Q: One arginine on a loop of the target stands out, because both chains of the antibody reach for it. The target is a nucleoplasmin-like domain-containing protein from Nyssaceae, possibly one domain of a longer chain. Here are the sequences.
Target: MVFWGMEVQPGELSVCPMIRRGAKIYITQATLGDGPTEEKCILLCAGGRLRTPPIFLCSLPAGRKDSCPLNLEIDDEVIFSVAGERSIHISGFVRE
Starting antibody, heavy chain (HC) then light chain (LC): VH: QVQLQQSGAELVRPGTSVKMSCKAAGYTFTNYFIGWIKQRPGHGLEWIGDIDTKYGETNYNEKFKVKATLTADTSSVTAYMQLSSLTSEDSAIYYCTRATNSAFTYWGQGTLVTVSA VL: DIVMTQSPSSLAMSVGQKVTLSCKSSQSLSHGDSEFLQLAWYQQKPGQSPKMLVYFTLVRRSGVPDRFIGSGSGTDFTLTISSVQAEDLADYFCQQGKNNKFTFGAGTKLELK

Predicted complex (target, then binder):
């Protein structure tokens, strides 16, 4: 198992990096990145090739809740976005 | 920076075909779809279709399914659109875009096509 | 196809005024109770390509000023400009993306008095 991480920038529609055939990404945590102080940031996920609507994954009100646990298994391309002013780091591991 | 550089303006005759290009830079080409959008004065914006740059799969607006053919070449990092059987109604600006499942995040500068007898 | 209807077709405003642009879809864009729907707003200045301002109904794109506020649900969506600036002279388009098909409204032209 190998560490994996991605910084999701606010106000951008970002595709999760390409997954090698047979590999899966397991996302276990979202953490607020550095930036100006704001009320909260919301992590959103949508299906890239499946073209599904966005799904709310977690809310991170700065200074009160700076991280949340996740339990996501990803084996296809997905889109991440942050509603708010700061980035959110998503992290976990790749199992081949 | 993300950049979509489109080919130059085209002046063409009715009944012919035209093929325009959209060269991408500043991101991983195969991670995003390329969409194509038509704009005529007074007619707003019309989505023509998009292409999955990784697998070559296309998704067309039914109105344009016969008119337009979308392709992509990963080795040259370029998407293409061919318009066939041109008429005066095809005179427009055509934009390529970096597309997602919901929106069009980056736009090329547009290719002006003028169909003139 | 989902038809997007924008109103008004044009609007003249003074700097500093609040502007509300309307966009209605012929079918609901709802998915469960989510406020984040497949609806986006674009600004197009004369002679330029469109720029996305807002996506998922209400998420402001990075670099877009705070005065641009997207909202709505169901079939009714708005883009509000809380205090219009001279540089906001443009055409504004809404766009839906439900069911892997995309349609745009006819646009609203914003002019300054």
């Amino acid at each position: 198992m190998v560490f994996w991480g991605m910084e999701v920038q606010p106000g951008e529609l970002s595709v999760c990096p390409m997954i090698r055939r047979g590999a899966k990404i397991y996302i276990t945590q979202a953490t607020l990145g550095d930036g100006p102080t704001e009320e909260k940031c919301i992590l959103l996920c949508a299906g890239g090739r499946l073209r599904t609507p966005p799904i709310f994954l977690c809310s991170l009100p700065a200074g009160r809740k700076d991280s949340c646990p996740l339990n996501l298994e990803i084996d296809d391309e997905v889109i991440f976005s942050v509603a708010g002013e700061r980035s959110i780091h998503i992290s976990g591991f790749v199992r081949e | 920076q993300v950049q979509l550089q489109q080919s130059g303006a085209e002046l063409v005759r009715p009944g012919t075909s035209v093929k325009m290009s959209c060269k991408a830079a500043g991101y991983t080409f195969t991670n995003y779809f390329i969409g194509w959008i038509k704009q005529r004065p007074g007619h707003g914006l019309e989505w023509i279709g998009d292409i999955d740059t990784k697998y070559g799969e296309t998704n067309y607006n039914e109105k344009f399914k016969v008119k337009a053919t979308l392709t992509a070449d990963t080795s040259s990092v370029t998407a293409y659109m061919q318009l066939s059987s041109l008429t005066s109604e095809d005179s427009a600006i055509y934009y390529c875009t970096r597309a997602t499942n919901s929106a069009f995040t980056y736009w090329g500068q547009g290719t002006l096509v003028t169909v003139s007898a | 196809d989902i038809v997007m209807t924008q109103s008004p077709s044009s609007l003249a405003m003074s700097v500093g005024q609040k502007v509300t642009l309307s966009c209605k879809s012929s079918q609901s864009l709802s998915h469960g109770d989510s406020e984040f729907l497949q609806l986006a707003w674009y600004q197009q200045k004369p002679g330029q390509s469109p720029k996305m301002l807002v996506y998922f109904t209400l998420v402001r794109r990075s670099g877009v000023p705070d005065r641009f506020i997207g909202s709505g649900s169901g079939t009714d969506f708005t883009l509000t400009i809380s205090s219009v600036q001279a540089e906001d002279l443009a055409d504004y388009f809404c766009q839906q993306g439900k069911n892997n098909k995309f349609t745009f409204g006819a646009g609203t032209k914003l002019e300054l008095k």
Which arginine is it, and what surrounds it?

A: It is target R51. In the starting model HC D50 forms a salt bridge with it, HC F33 and HC N101 pack on it, and LC N100 hydrogen-bonds to it. Nearby, HC D52 pairs with target R49, while the light chain covers a greasy patch including target L13, L44 and A83. Residues are numbered sequentially along each chain. Structures and changes in binding alike are computed, not confirmed by measurement, so whether any of these antibodies really binds is unknown.

Q: The first mutant is HC N101L/HC Y106L/LC F36K. N101 hydrogen-bonds to the backbone of target G47 and T52 and packs on R51; Y106 only grazes E12; LC F36 packs on I42, L44 and A83. Does this render the binder less effective at binding the target?

A: Yes, much less effective, by prediction, so the starting design remains the incumbent. L101 turns to target L13 and I79, and neither L106 nor K36 keeps a steady contact. Lysine's charge probably suits the greasy patch poorly, though the three changes can't be separated.

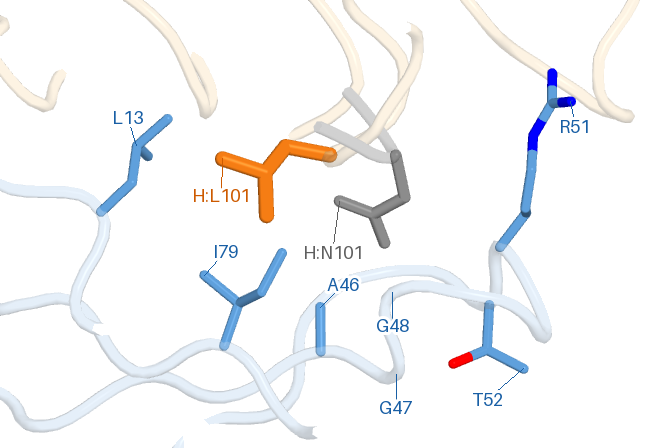
Old side chain in gray, new in orange and target in blue: HC N101L near target L13, G47, R51, T52 and I79. These views use one predicted model apiece and draw its polar contacts as dashes; only those that persist from model to model count as bonds in the text.

Q: Next, HC Y32V/LC Y55A. HC Y32 packs on target V15 and hydrogen-bonds to its backbone. LC Y55 packs on G11, L13 and S81, with hydrogen bonds to S81 and the backbone of E12. Does the pair cost us anything in binding to the target?

A: Yes, a large loss is predicted, and the incumbent stays. The model finds no dependable placement for this mutant, so its new contacts can't be read. Alanine lacks the ring and hydroxyl that LC Y55 uses, a likely but unisolated cause.

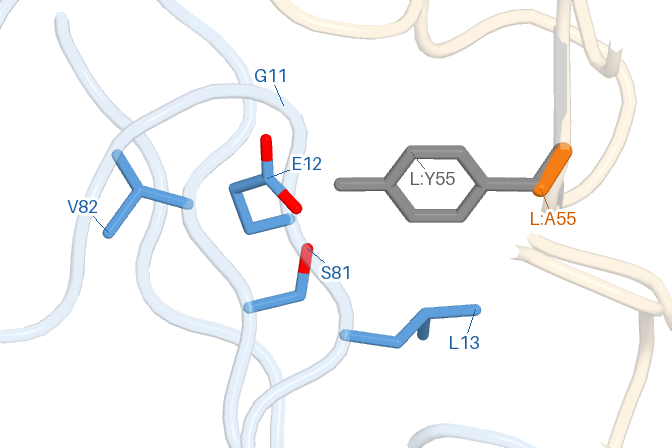
LC Y55A, with the variant laid onto the earlier design's pose, near target G11, E12, L13 and S81.

Q: Now a single change, LC Q38R. Q38 packs on target P53 and P54. Could you describe how it fares against the target compared with the incumbent?

A: It is predicted to fare far worse, and it is dropped. R38 hydrogen-bonds to the backbone of target T52 and still packs on P54, yet HC D50 loses its salt bridge with R51. The extra positive charge probably sits badly beside a loop already carrying R49 and R51.

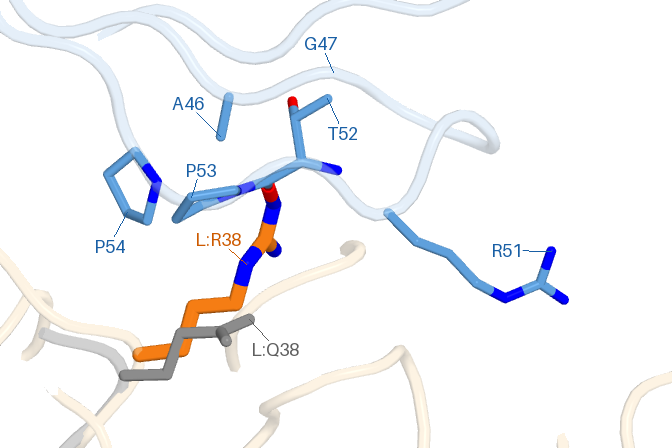
LC Q38R near target R51, T52, P53 and P54.

Q: The next mutant is LC R60L/S62A/N100R. R60 grazes target G11 and E85, S62 packs on G11 and shares a backbone-to-backbone hydrogen bond with it, and N100 packs on and hydrogen-bonds to R51. I was wondering whether this makes a weaker binder of the target.

A: Yes, a weaker binder is predicted, plainly though not drastically, and the incumbent holds. A62 keeps both of the serine's contacts. R100 still packs on R51 but loses the hydrogen bond, and the HC D50 salt bridge to R51 goes too. Arginine facing arginine may be the problem, but the changes came together.

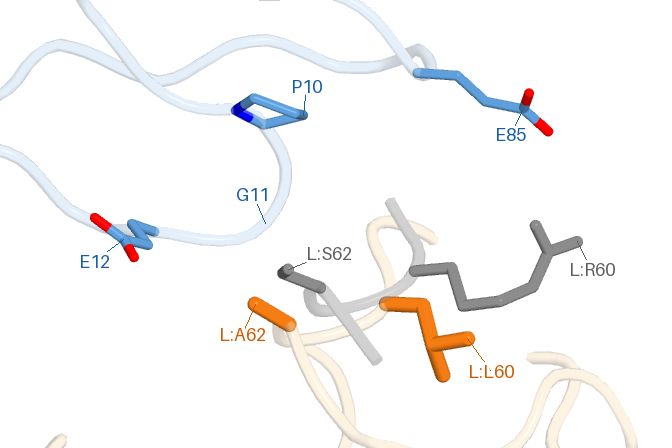
LC S62A and R60L near target P10, G11, E12 and E85.

Q: Then HC K54W/LC F36L. K54 packs on target R49, despite the like charge, and forms a salt bridge with E77; F36 packs on I42, L44 and A83. Does this render the binder less effective?

A: Yes, less effective by prediction, so neither change is kept. W54 packs on target R20 instead, and L36 shifts to P54, I55 and F56. Tryptophan can't answer E77's charge, and HC D52 now lies close to that same acid, which may hurt. The share owed to F36L is unknown.

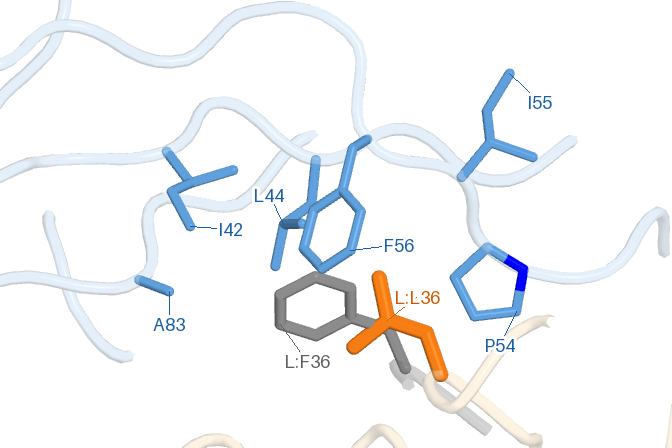
LC F36L near target I42, L44, P54, I55, F56 and A83.

Q: Next, HC R98A/LC R61N. R98 just brushes target L13, and R61 just brushes G11. Does this cost us anything in binding?

A: Yes, a great deal is lost in the prediction, and the incumbent is unchanged. No reliable pose emerges for the mutant. Such light contacts don't explain so large a drop, and nothing shows which arginine matters more.

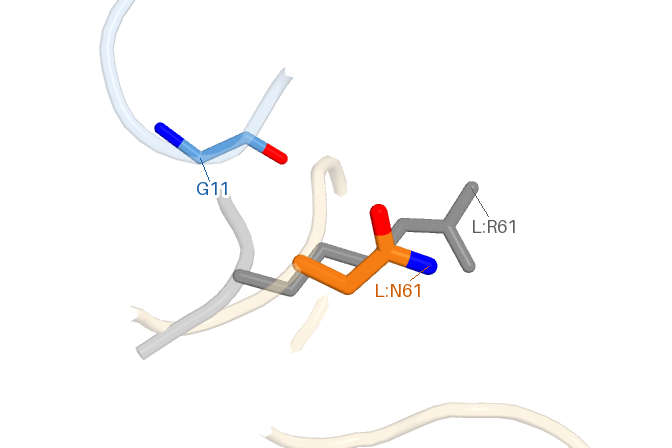
LC R61N near target G11.

Q: Position 98 again: HC R98W/LC F36Y/LC Y55G. The old residues touch L13 lightly, pack on I42, L44 and A83, and hold G11, E12, L13 and S81, respectively. How does this mutant fare against the incumbent?

A: Far worse, the models suggest, and it is set aside. Again the complex has no trustworthy arrangement. Glycine removes everything the LC Y55 side chain offers, which probably contributes, but the other two changes can't be cleared.

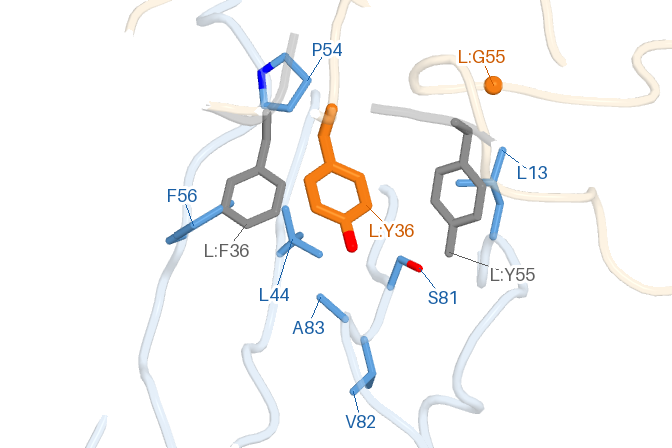
LC F36Y and Y55G near target L13, L44, F56, S81 and A83.

Q: Now HC Y32F/HC D52L/LC F102Y. Y32 holds target V15 by packing and a hydrogen bond to its backbone, D52 has its salt bridge with R49, and F102 skims R51. Is this a weaker binder of the target?

A: Yes, a much weaker one by prediction, so the incumbent stands. The mutant's position on the target is left unresolved. Leucine at HC 52 can't pair with R49's charge, a plausible cause among three changes.

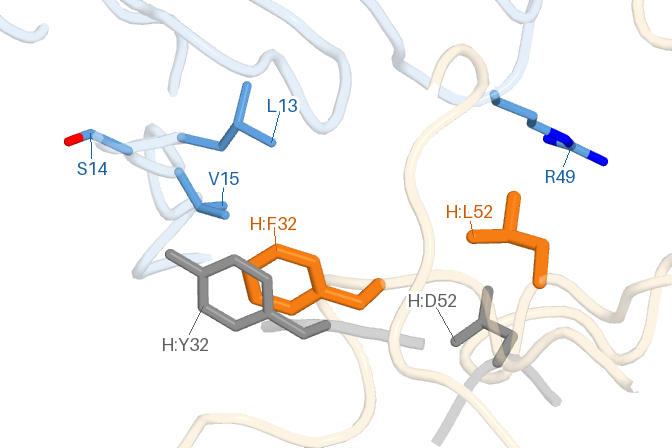
HC Y32F and D52L near target L13, S14, V15 and R49.

Q: Next, HC Y55H/LC F36L/LC F56L. HC Y55 packs on target R49, LC F36 on I42, L44 and A83, and LC F56 on L13, L44 and P54. Is the binder less effective with these?

A: Yes, far less effective, as modelled, and none is carried forward. No new contacts can be trusted. Two aromatic rings give way to smaller leucines on the greasy patch, which may leave it less well covered.

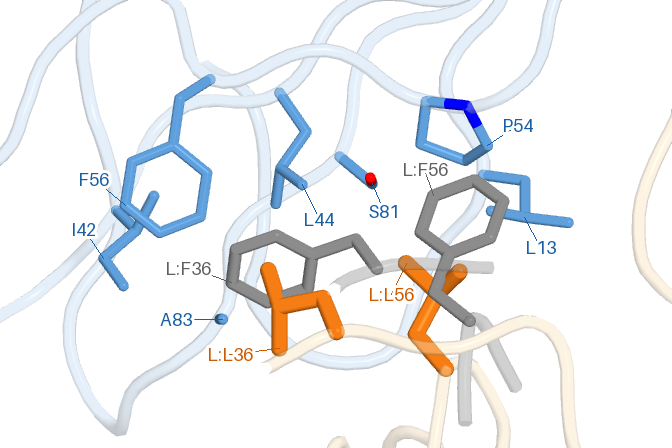
LC F36L and F56L near target L13, I42, L44, P54 and A83.

Q: And LC S34T/F56I/F102L? S34 makes slight contact with target P54, F56 packs on L13, L44 and P54, and F102 skims R51. Is there a cost in binding?

A: Yes, a heavy one is predicted, and the incumbent remains. The prediction can't settle how this mutant sits. Isoleucine is greasy but lacks the flat ring of F56, so lost aromatic packing is a fair guess, not a proven cause.

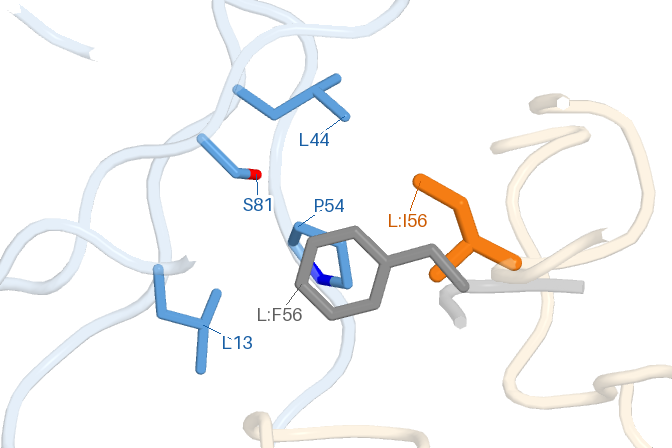
LC F56I near target L13, L44, P54 and S81.

Q: Now HC Y32R/F33L/Y55F. Y32 holds V15, F33 packs on R49 and R51, and Y55 packs on R49. How does this one fare beside the incumbent?

A: About equally, by prediction, so it doesn't replace the incumbent. R32 forms a salt bridge with target E77 and packs on M18, while L33 and F55 touch only lightly. HC K54 loses its E77 salt bridge and D52 its R49 one, but HC E57 now pairs with R49. Charge pairs lost in one place seem to be made up in another.

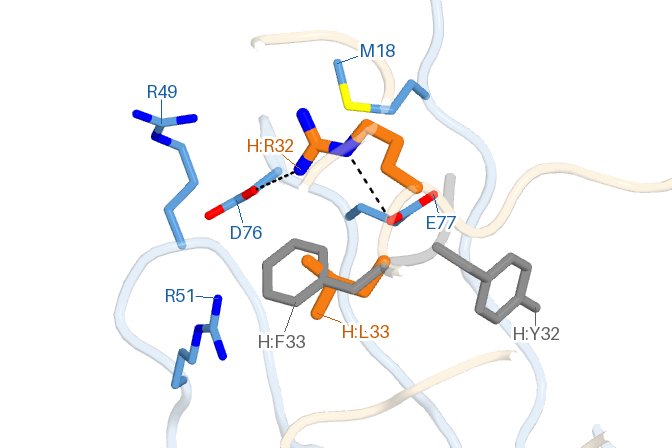
HC Y32R and F33L, with the old binder laid onto the new pose, near target M18, R49, R51 and E77.

Q: Next, HC T53A/LC H31Y/LC N99D. Only H31 has a steady contact, packing on target P53. Is this a weaker binder?

A: Not weaker, just equivalent in the prediction, and the incumbent stays. Y31 packs on P53 and adds I55, while HC F33 lets go of R49. One ring replaces another, which may be why little changes.

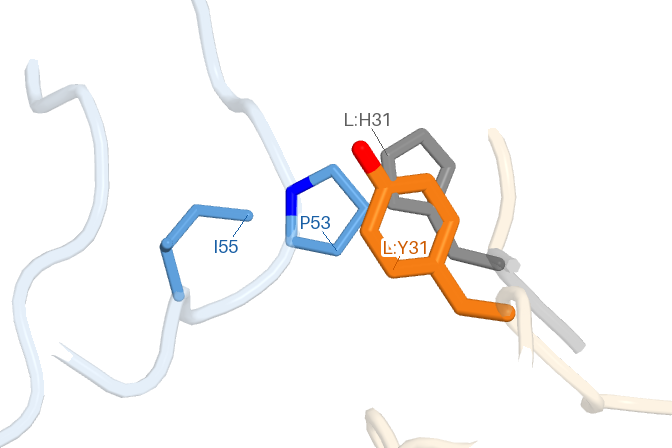
LC H31Y near target P53 and I55.

Q: Then HC D52V/LC Y55D. D52 forms the salt bridge with target R49; Y55 packs on G11, L13 and S81 and hydrogen-bonds to S81 and the backbone of E12. Is the binder less effective for it?

A: Yes, much less effective by prediction, and both changes are discarded. The mutant has no well-defined binding pose. Valine can't pair with R49, and this probably adds to the loss of the LC tyrosine, though the two aren't separated.

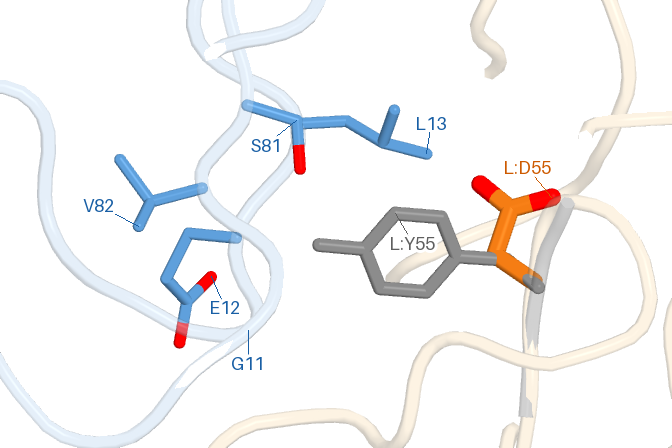
LC Y55D, with the variant laid onto the earlier design's pose, near target G11, E12, L13 and S81.

Q: Next, HC Y32L/S102G/T105I. Y32 packs on V15 and hydrogen-bonds to its backbone, S102 touches nothing steadily, and T105 packs on L13. Does this cost us any binding?

A: No, it is predicted to gain binding, and all three changes enter the incumbent. I105 still packs on L13, and L32 has no steady contact of its own. HC E57 pairs with R49, and LC Q38 hydrogen-bonds to the backbone of R51, while K54 loses its E77 salt bridge. The contacts don't say which change helps.

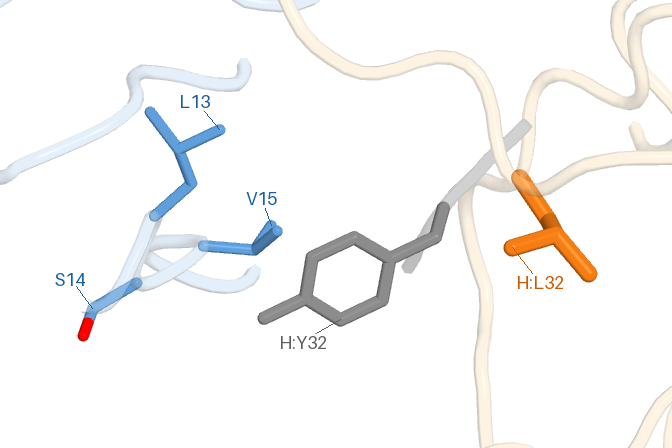
HC Y32L near target L13, S14 and V15.

Q: On that incumbent, a single change: HC T100A. T100 packs on target L13 and I79. How does it fare?

A: Better, the prediction says, and T100A joins the incumbent. A100 touches L13 and I79 only lightly, and E57 loses its salt bridge with R49, but L32 now packs on V15. The contacts don't fully explain the gain, though it belongs to this change alone.

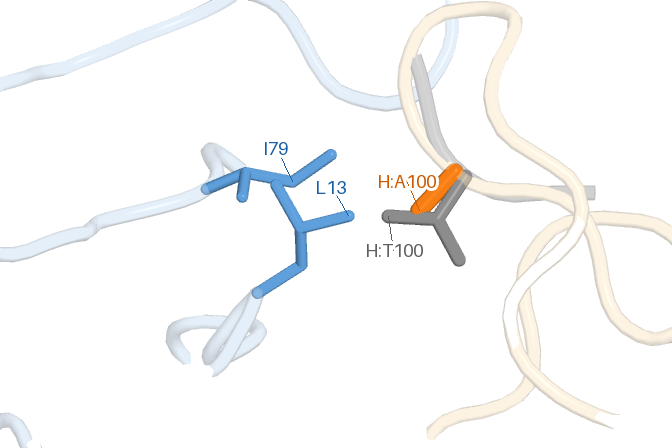
HC T100A near target L13 and I79.

Q: Now HC G102S/I105T, which restores the starting residues at both positions. G102 has no steady contact, and I105 packs on L13. Is the result a weaker binder?

A: Not weaker; stronger, by prediction, and it becomes the incumbent. S102 still touches nothing steadily, and T105 keeps the packing on L13. The backbone of HC N101 now hydrogen-bonds to R51, and LC F56 packs on A46. Neither change can be credited alone.

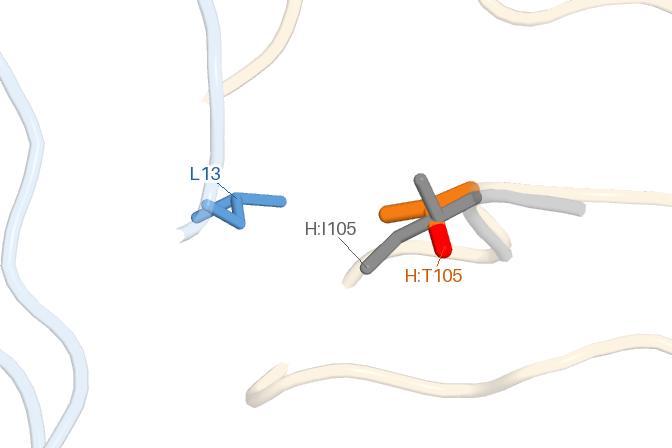
HC I105T near target L13.

Q: Which design is best overall, then?

A: This last incumbent, predicted to bind far better than the start. It differs from the start only by HC Y32L and HC T100A. L32 now packs on target V15, G48, R49 and I79, and LC R60 forms a salt bridge with E85.
Best design, heavy chain then light chain: VH: QVQLQQSGAELVRPGTSVKMSCKAAGYTFTNLFIGWIKQRPGHGLEWIGDIDTKYGETNYNEKFKVKATLTADTSSVTAYMQLSSLTSEDSAIYYCTRAANSAFTYWGQGTLVTVSA VL: DIVMTQSPSSLAMSVGQKVTLSCKSSQSLSHGDSEFLQLAWYQQKPGQSPKMLVYFTLVRRSGVPDRFIGSGSGTDFTLTISSVQAEDLADYFCQQGKNNKFTFGAGTKLELK

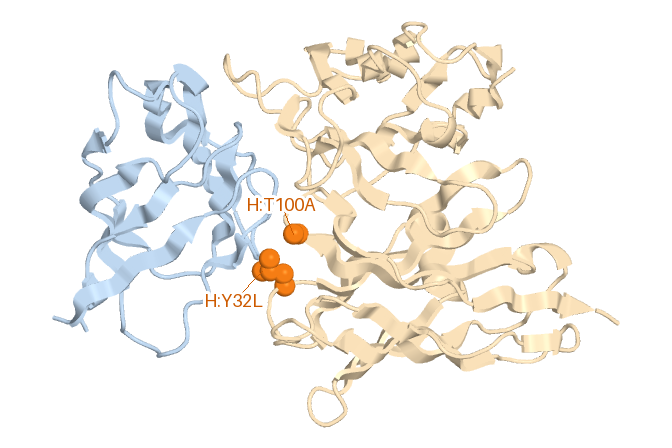
The whole final complex, target in pale blue and binder in pale orange, with side chains that differ from the start as orange spheres.

Q: What does this target want from a binder?

A: For R49 and R51, the predictions favor acids at HC D50 and D52, with N101 gripping the loop between G47 and T52. D50 was never changed, and D52 and N101 only alongside others. Extra positive charge facing this loop looks unwise: LC Q38R fails alone, and N100R sits in a weaker mutant.

On the greasy patch, the predictions favor aromatic rings at LC F36 and F56. LC Y55 needs both its ring and its polar reach; alanine, glycine and aspartate there all accompany large losses, though never alone. HC R98 and LC R61 are also best left as they are, for reasons the contacts don't show.

HC 32 is more forgiving: leucine sits in the best design and arginine in an equal one, while valine and phenylalanine appear only in poor mutants with other suspect changes. At HC 100, small alanine is favored, the clearest gain here because it was tested alone.